Student: The target is a T5orf172 domain-containing protein from Pseudomonadota, possibly just one domain of it: MSFDYERRGGFIYFIQESELRNIKIGFTSSHPEKRLRSLACGNSQELKIIGLKIDSKPLEAKLHKRFGDLHVRNEWYRPGEELMAYIDRLEYGSAFEEELQQFVKVPGR

The starting design is an 88-residue minibinder: QIFFIILEGYQKYMTKKEEKKLRKLLEEKKYDEAEEFLLKLAIPVIKKLAKESDDPEAFLKKINKRRLKLIAKFAFDFFKVKVEDELQ

Backbone model:
Amino acid sequence: MSFDYERRGGFIYFIQESELRNIKIGFTSSHPEKRLRSLACGNSQELKIIGLKIDSKPLEAKLHKRFGDLHVRNEWYRPGEELMAYIDRLEYGSAFEEELQQFVKVPGR
Amino acid sequence: QIFFIILEGYQKYMTKKEEKKLRKLLEEKKYDEAEEFLLKLAIPVIKKLAKESDDPEAFLKKINKRRLKLIAKFAFDFFKVKVEDELQ
């Protein structure tokens, strides 16, 4: 029986913009890079995925509630200490990406 | 980027029999066995992905036991969440 890739399990992503430094907390059941590209089309700032959490969509809702005091607009949040600490503790954050980059060179980093 | 490519490789190249075995292990919460199973599958998946790359030999030479374990752990976390979500 095949896995249901369209259900609510997948990736909670944290995307940071380059100038205002606000962070989008979002969810996708598929490839987060497609979300990054879609957001970049409508955004004049450079965007970067700074963290991933492999979980289900209900956790996204809990995170929006948990970081509500940092809310700016839509799903964007100020980079407050609590949110940045949460992202820094993620297993699949910048430290994990650096480890994989030693495996495959990524230009522009 | 690379870990998404490899995760897609698992999804694309696991046989139906392998998917059923992985699902059963995860449903029964045999997590060590499930991660070990994914680690064993990583080699044929990576070999197929290397064939799709510009330089398969360079791709394969950069794989070591530690990176295979990271890949298997990433895939395990993904599939574990998918099964748990389906059981709810």

How does it sit?

Tutor: Structures here are modelled, and whether a swap raises, lowers or preserves binding is computed, not measured. The binder's first and fifth helices cover a hydrophobic patch that includes target Phe11, Ile54, Phe96 and Leu100. Its second helix and the end of its fifth meet the target's N-terminal stretch. Each trial is compared with the parent sequence, the best design so far.

Student: Does Phe3Leu make the binder bind better?

Tutor: No, predicted binding stays about the same. In the first helix, binder Phe3 rests against target Phe96 and Leu100. Leucine keeps Phe96 and trades Leu100 for Phe103, so the ring seems dispensable.

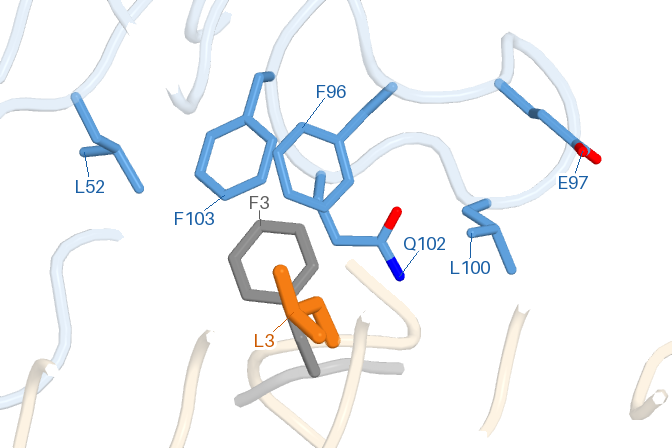
Phe3Leu near target Phe96, Leu100 and Phe103, with the old side chain gray, the new one orange and target residues blue. Each close-up shows one of several predicted models, with close polar atoms joined by dashes; a bond that most other predictions lack is treated as absent in the text.

Student: I need a binder at least as good as the parent sequence. Does Phe78Asp clear that bar?

Tutor: No, it is predicted to fall short, with no reliable placement on the target. The fifth-helix ring lies against target Tyr5 and Phe11, aromatic neighbours that probably suit a charged carboxylate poorly.

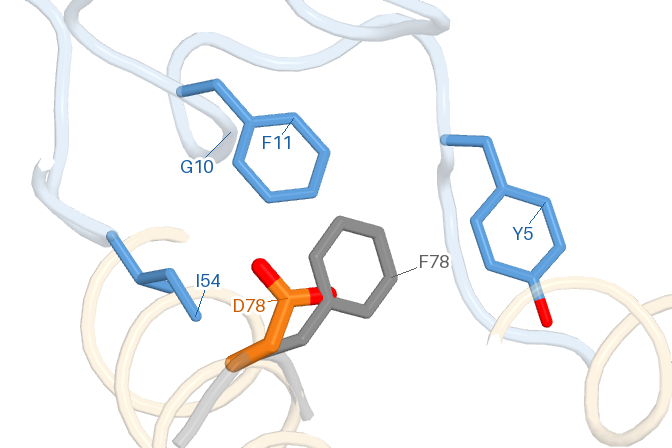
Phe78Asp laid onto the earlier pose, near target Tyr5 and Phe11.

Student: Is binding better after Lys62Phe, or not?

Tutor: Not better; it is predicted to be unchanged. From the fourth helix, either side chain touches target Phe103, and the ring apparently adds little.

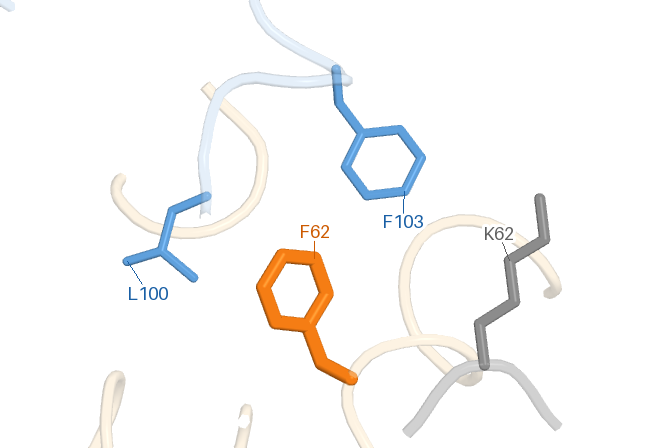
Lys62Phe near target Leu100 and Phe103, with the old binder laid onto the new pose.

Student: Would I regret ordering Phe3Gln?

Tutor: No, predicted binding improves greatly. Glutamine keeps the contacts with target Phe96 and Leu100 and adds a hydrogen bond to Glu97, while binder Arg67 and Leu70 now reach target Leu100. Neither phenylalanine nor leucine has a polar tip, which may explain the gain. This becomes the parent sequence.

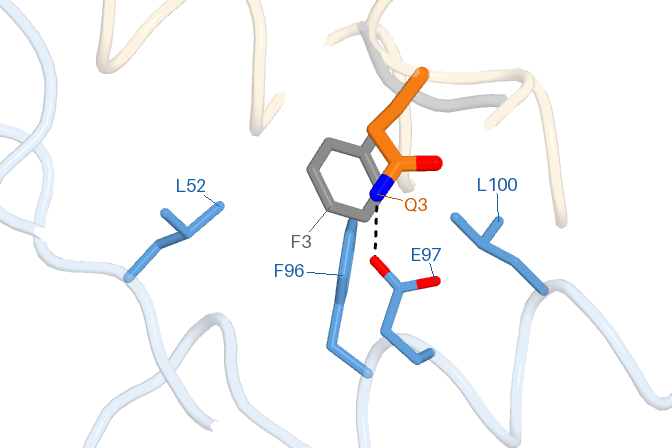
Phe3Gln near target Phe96, Glu97 and Leu100.

Student: Does Phe79Leu weaken the interaction?

Tutor: Yes, the prediction is weaker. The fifth-helix ring spans target Phe3 and Tyr5, but leucine reaches only Phe3. Binder Gln11 and Lys82 also lose contacts with that tyrosine, suggesting the ring helps seat the target's N-terminal stretch.

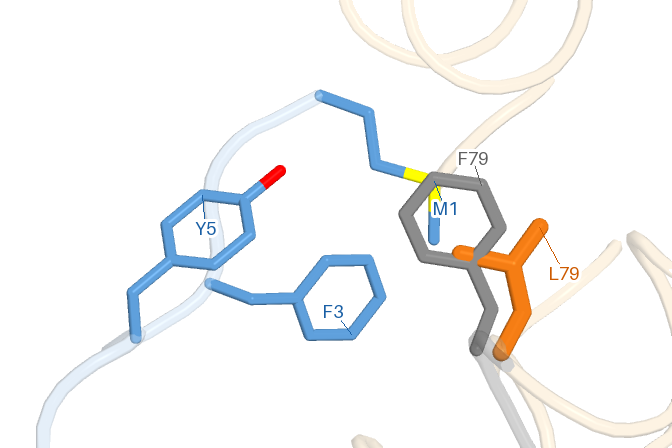
Phe79Leu near target Phe3 and Tyr5.

Student: Does Val81Glu improve binding?

Tutor: No, predicted binding is far worse, and the pose becomes uncertain. Late in the fifth helix, valine fits against target Gly9, Ile54 and Asp55. Glutamate may be too long, and its charge could repel Asp55.

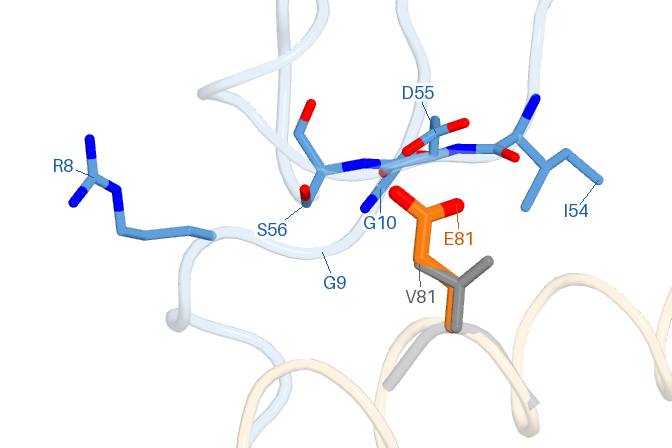
Val81Glu laid onto the earlier pose, near target Gly9, Ile54 and Asp55.

Student: Does Arg66Tyr at least match the parent sequence?

Tutor: No, it is predicted to fall far short, without a dependable pose. Early in the fifth helix, arginine forms a salt bridge with target Glu99 and touches Phe103. Tyrosine cannot supply that positive charge, a likely cause.

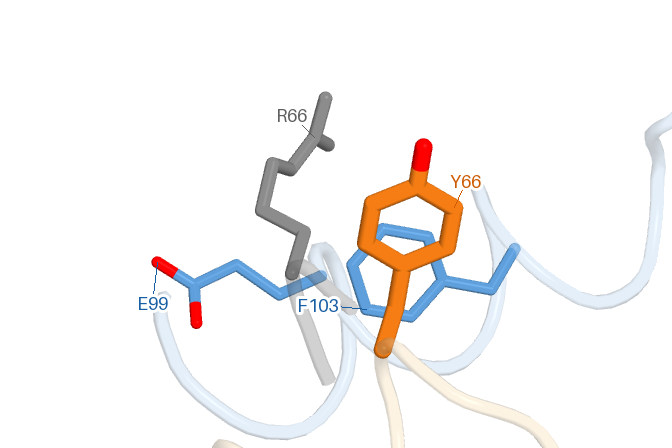
Arg66Tyr near target Glu99 and Phe103.

Student: Is binding better after Glu86Leu?

Tutor: No, it is computed to be worse. Near the binder's C-terminus, glutamate hydrogen-bonds to the backbone of target Asp4. Leucine cannot, and finds no lasting contact. Binder Asp85 also loses its backbone hydrogen bond to target Arg7, so this end probably loosens.

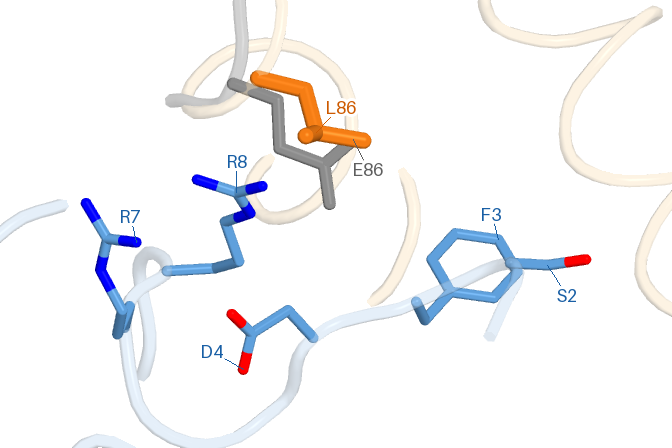
Glu86Leu near target Asp4 and Arg7.

Student: Is Lys20Thr an order I'd regret?

Tutor: Not really; predicted binding is unchanged. Both side chains only graze target Met1 from the second helix, so little seems at stake.

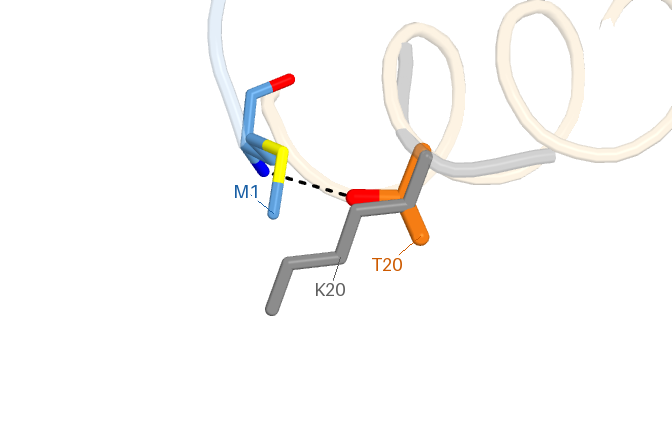
Lys20Thr near target Met1.

Student: Does Gln11Glu weaken the interaction?

Tutor: No, it is essentially unaffected in the predictions. This first-helix position leaves target Tyr5, touching Met1 and hydrogen-bonding to His31 instead. Other binder residues lose Tyr5 too, while contacts with target Glu99 and Ser29 appear, so gains may offset losses.

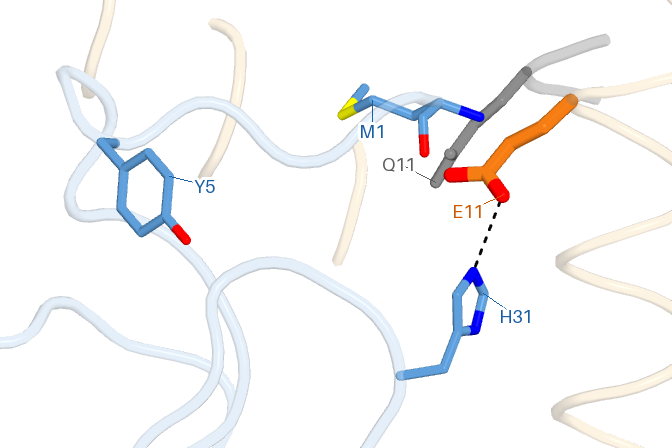
Gln11Glu near target Met1, Tyr5 and His31.

Student: Does Arg23Lys make it bind better?

Tutor: No, modelled binding stays about the same. Lysine keeps the second helix's contact with target Phe3 and drops Met1. Either long, positive side chain seems adequate.

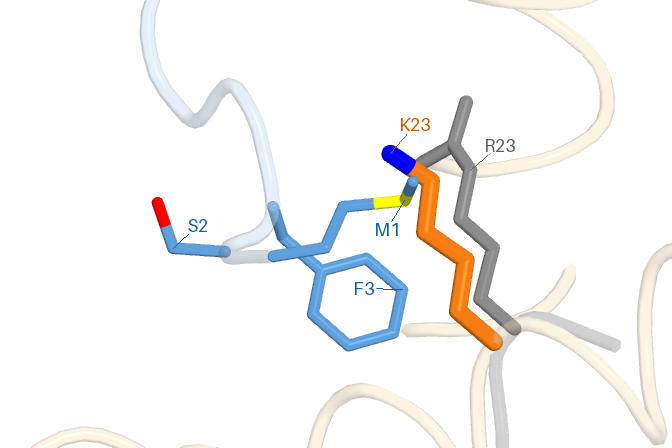
Arg23Lys near target Met1 and Phe3.

Student: Is Asp85Asn at least as good as the parent sequence?

Tutor: No, it falls short in the predictions. At the end of the fifth helix, aspartate makes a salt bridge with target Arg7 and hydrogen-bonds to the backbone of Arg8 and Gly9. Neutral asparagine only brushes target Arg7 and Ser56, and binder Leu22 and Arg23 lose target Phe3. It seems to give up those bonds with nothing in return.

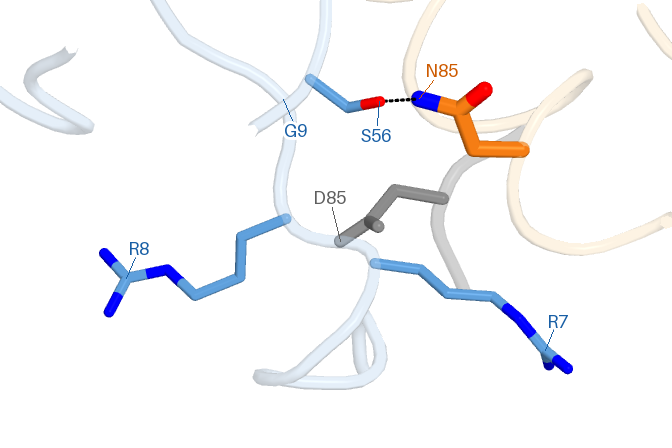
Asp85Asn near target Arg7, Arg8, Gly9 and Ser56.

Student: Is binding better with Ile71Thr, or not?

Tutor: It is predicted to be far worse, with no trustworthy pose. This fifth-helix isoleucine hardly reaches target Leu100, so the contacts don't explain it. Perhaps it supports the binder's own fold.

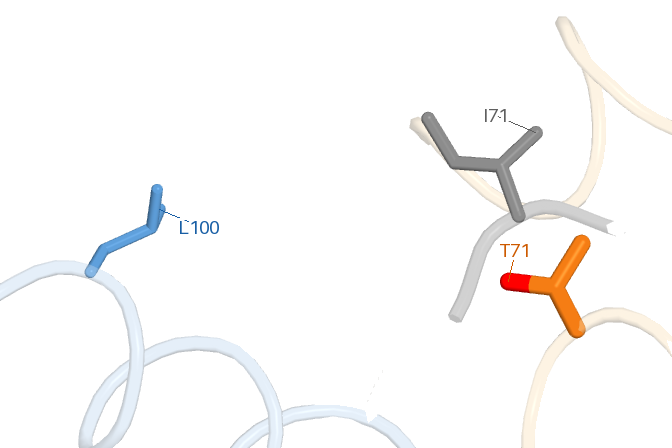
Ile71Thr near target Leu100.

Student: Would I regret Gln1Ser?

Tutor: No, it improves predicted binding. At the binder's N-terminus, glutamine hydrogen-bonds to target Glu33. Serine bonds to Glu33 through both side chain and backbone, and also to target Glu97. Its short hydroxyl side chain may fit better between these acids. The parent sequence now carries Gln1Ser+Phe3Gln.

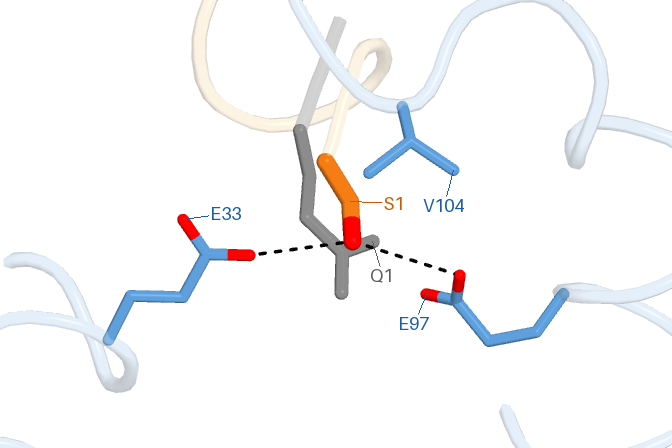
Gln1Ser near target Glu33 and Glu97.

Student: Does Phe74Leu weaken the interaction?

Tutor: Yes, the predicted loss is large, and the placement is unreliable. From the middle of the fifth helix, the ring nestles among target Phe11, Ile54, Tyr92 and Phe96. Leucine is hydrophobic too, but probably cannot fill that aromatic site.

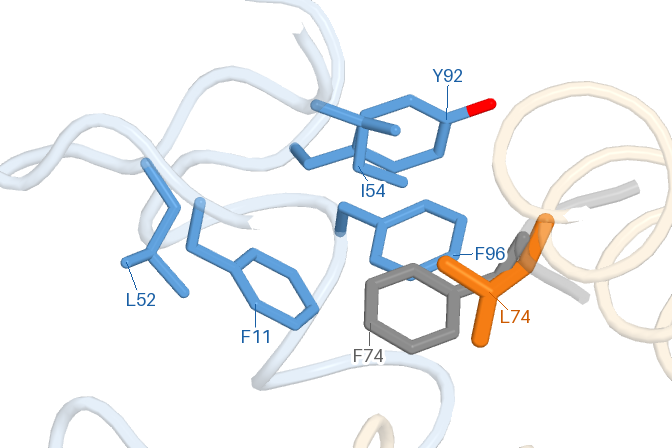
Phe74Leu near target Phe11, Ile54, Tyr92 and Phe96.

Student: Does Glu19Asn help binding?

Tutor: No, computed binding is far worse, and no convincing pose emerges. The second-helix glutamate lies against target Phe3. Asparagine is shorter and less favourable in helices, but that contact alone hardly explains the drop.

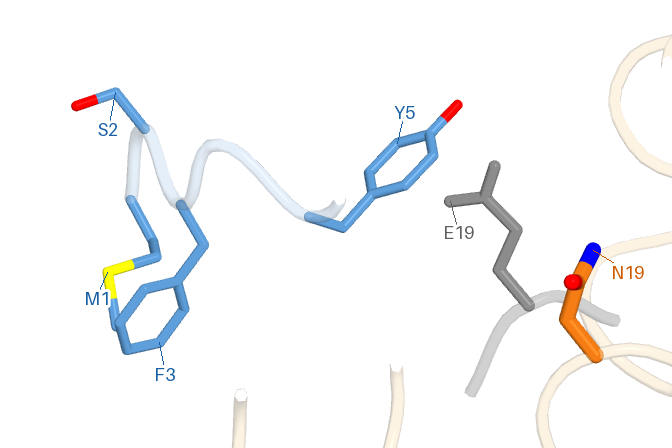
Glu19Asn near target Phe3.

Student: Does Asp85Trp clear the bar set by the parent sequence?

Tutor: No, it is predicted to fall far short. Aspartate's bonds to the target's Arg7 to Gly9 loop vanish, and tryptophan lies against target Arg8, Ser56 and Pro58. Binder Asp77 loses target Ile54 and binder Val81 loses target Gly9, suggesting the bulk displaces the helix end.

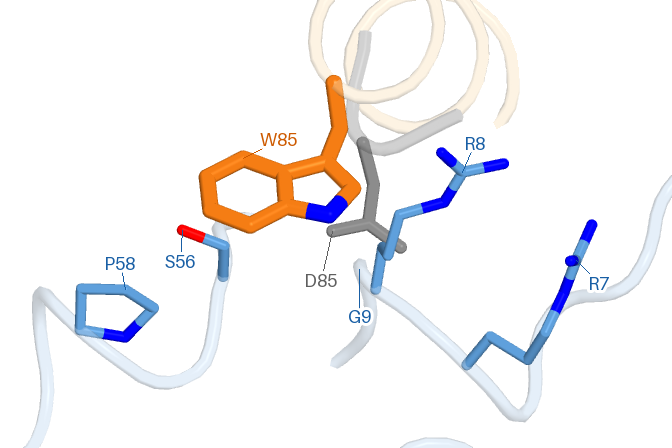
Asp85Trp near target Arg7, Arg8, Gly9, Ser56 and Pro58.

Student: Is binding better after Asp85Ser?

Tutor: Better, yes, by prediction. Serine also gives up aspartate's bonds, so they are not essential. It touches target Glu6 and Arg8, while binder Gln11 gains a hydrogen bond to target Asp4, and binder Glu19 to the backbone of target Phe3. Its small size may let the target's N-terminal stretch resettle in a way asparagine and tryptophan do not. The swap joins the parent sequence.

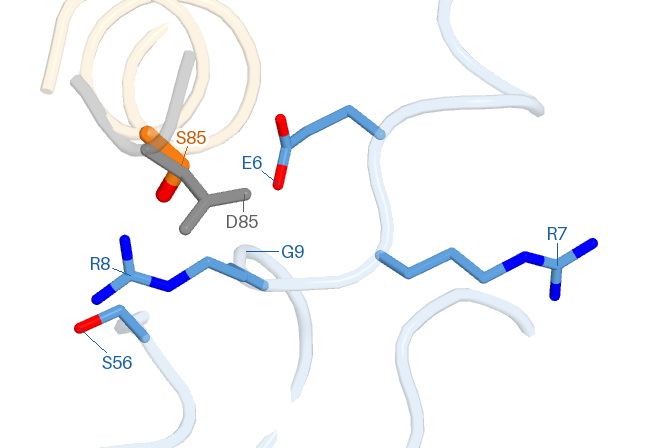
Asp85Ser near target Glu6, Arg7, Arg8 and Gly9.

Student: Would I regret ordering Leu7Met?

Tutor: Probably; predicted binding gets much worse. The first-helix leucine rests on target Phe11, while methionine holds no consistent contact. The new hydrogen bonds from binder Gln11 and Glu19 disappear too. Leucine's branched shape may be what fits here.

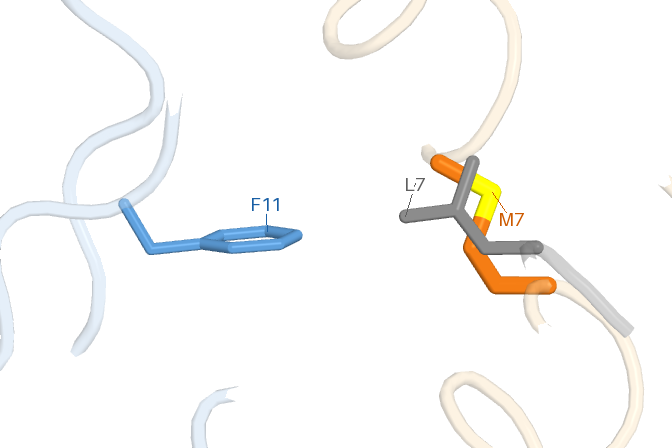
Leu7Met near target Phe11.

Student: Which design is best overall?

Tutor: Gln1Ser+Phe3Gln+Asp85Ser, with a confidently modelled interface and far better predicted binding than the start: SIQFIILEGYQKYMTKKEEKKLRKLLEEKKYDEAEEFLLKLAIPVIKKLAKESDDPEAFLKKINKRRLKLIAKFAFDFFKVKVESELQ

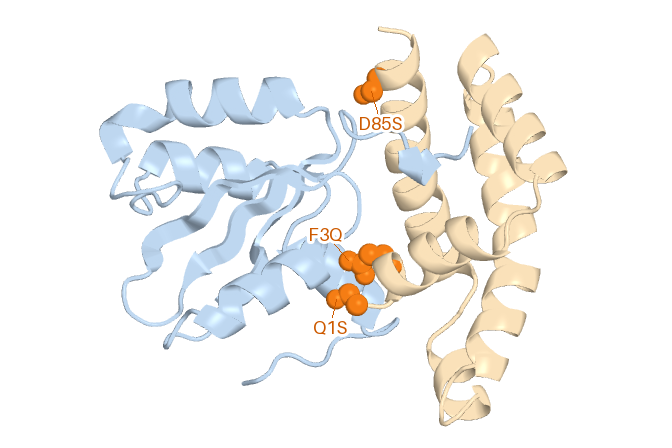
The final complex, with the target pale blue, the binder pale orange and side chains that differ from the start as orange spheres.

Student: What does this target want from a binder?

Tutor: The predictions favor a hydrophobic centre, with binder Leu7, Phe74 and Phe78 around target Phe11, binder Phe79 on target Phe3, and compact binder Val81 by target Ile54. Around it, they favor hydrogen-bond donors at binder positions 1 and 3 for target Glu33 and Glu97, binder Arg66 for target Glu99, and a small serine at binder position 85. Binder Glu19, Ile71 and Glu86 are best kept, while its positions 11, 20, 23 and 62 tolerate the swaps tried. The predictions disfavor acids at binder positions 78 and 81, leucine replacing the rings at 74 and 79, methionine at 7, and asparagine or bulky tryptophan at 85.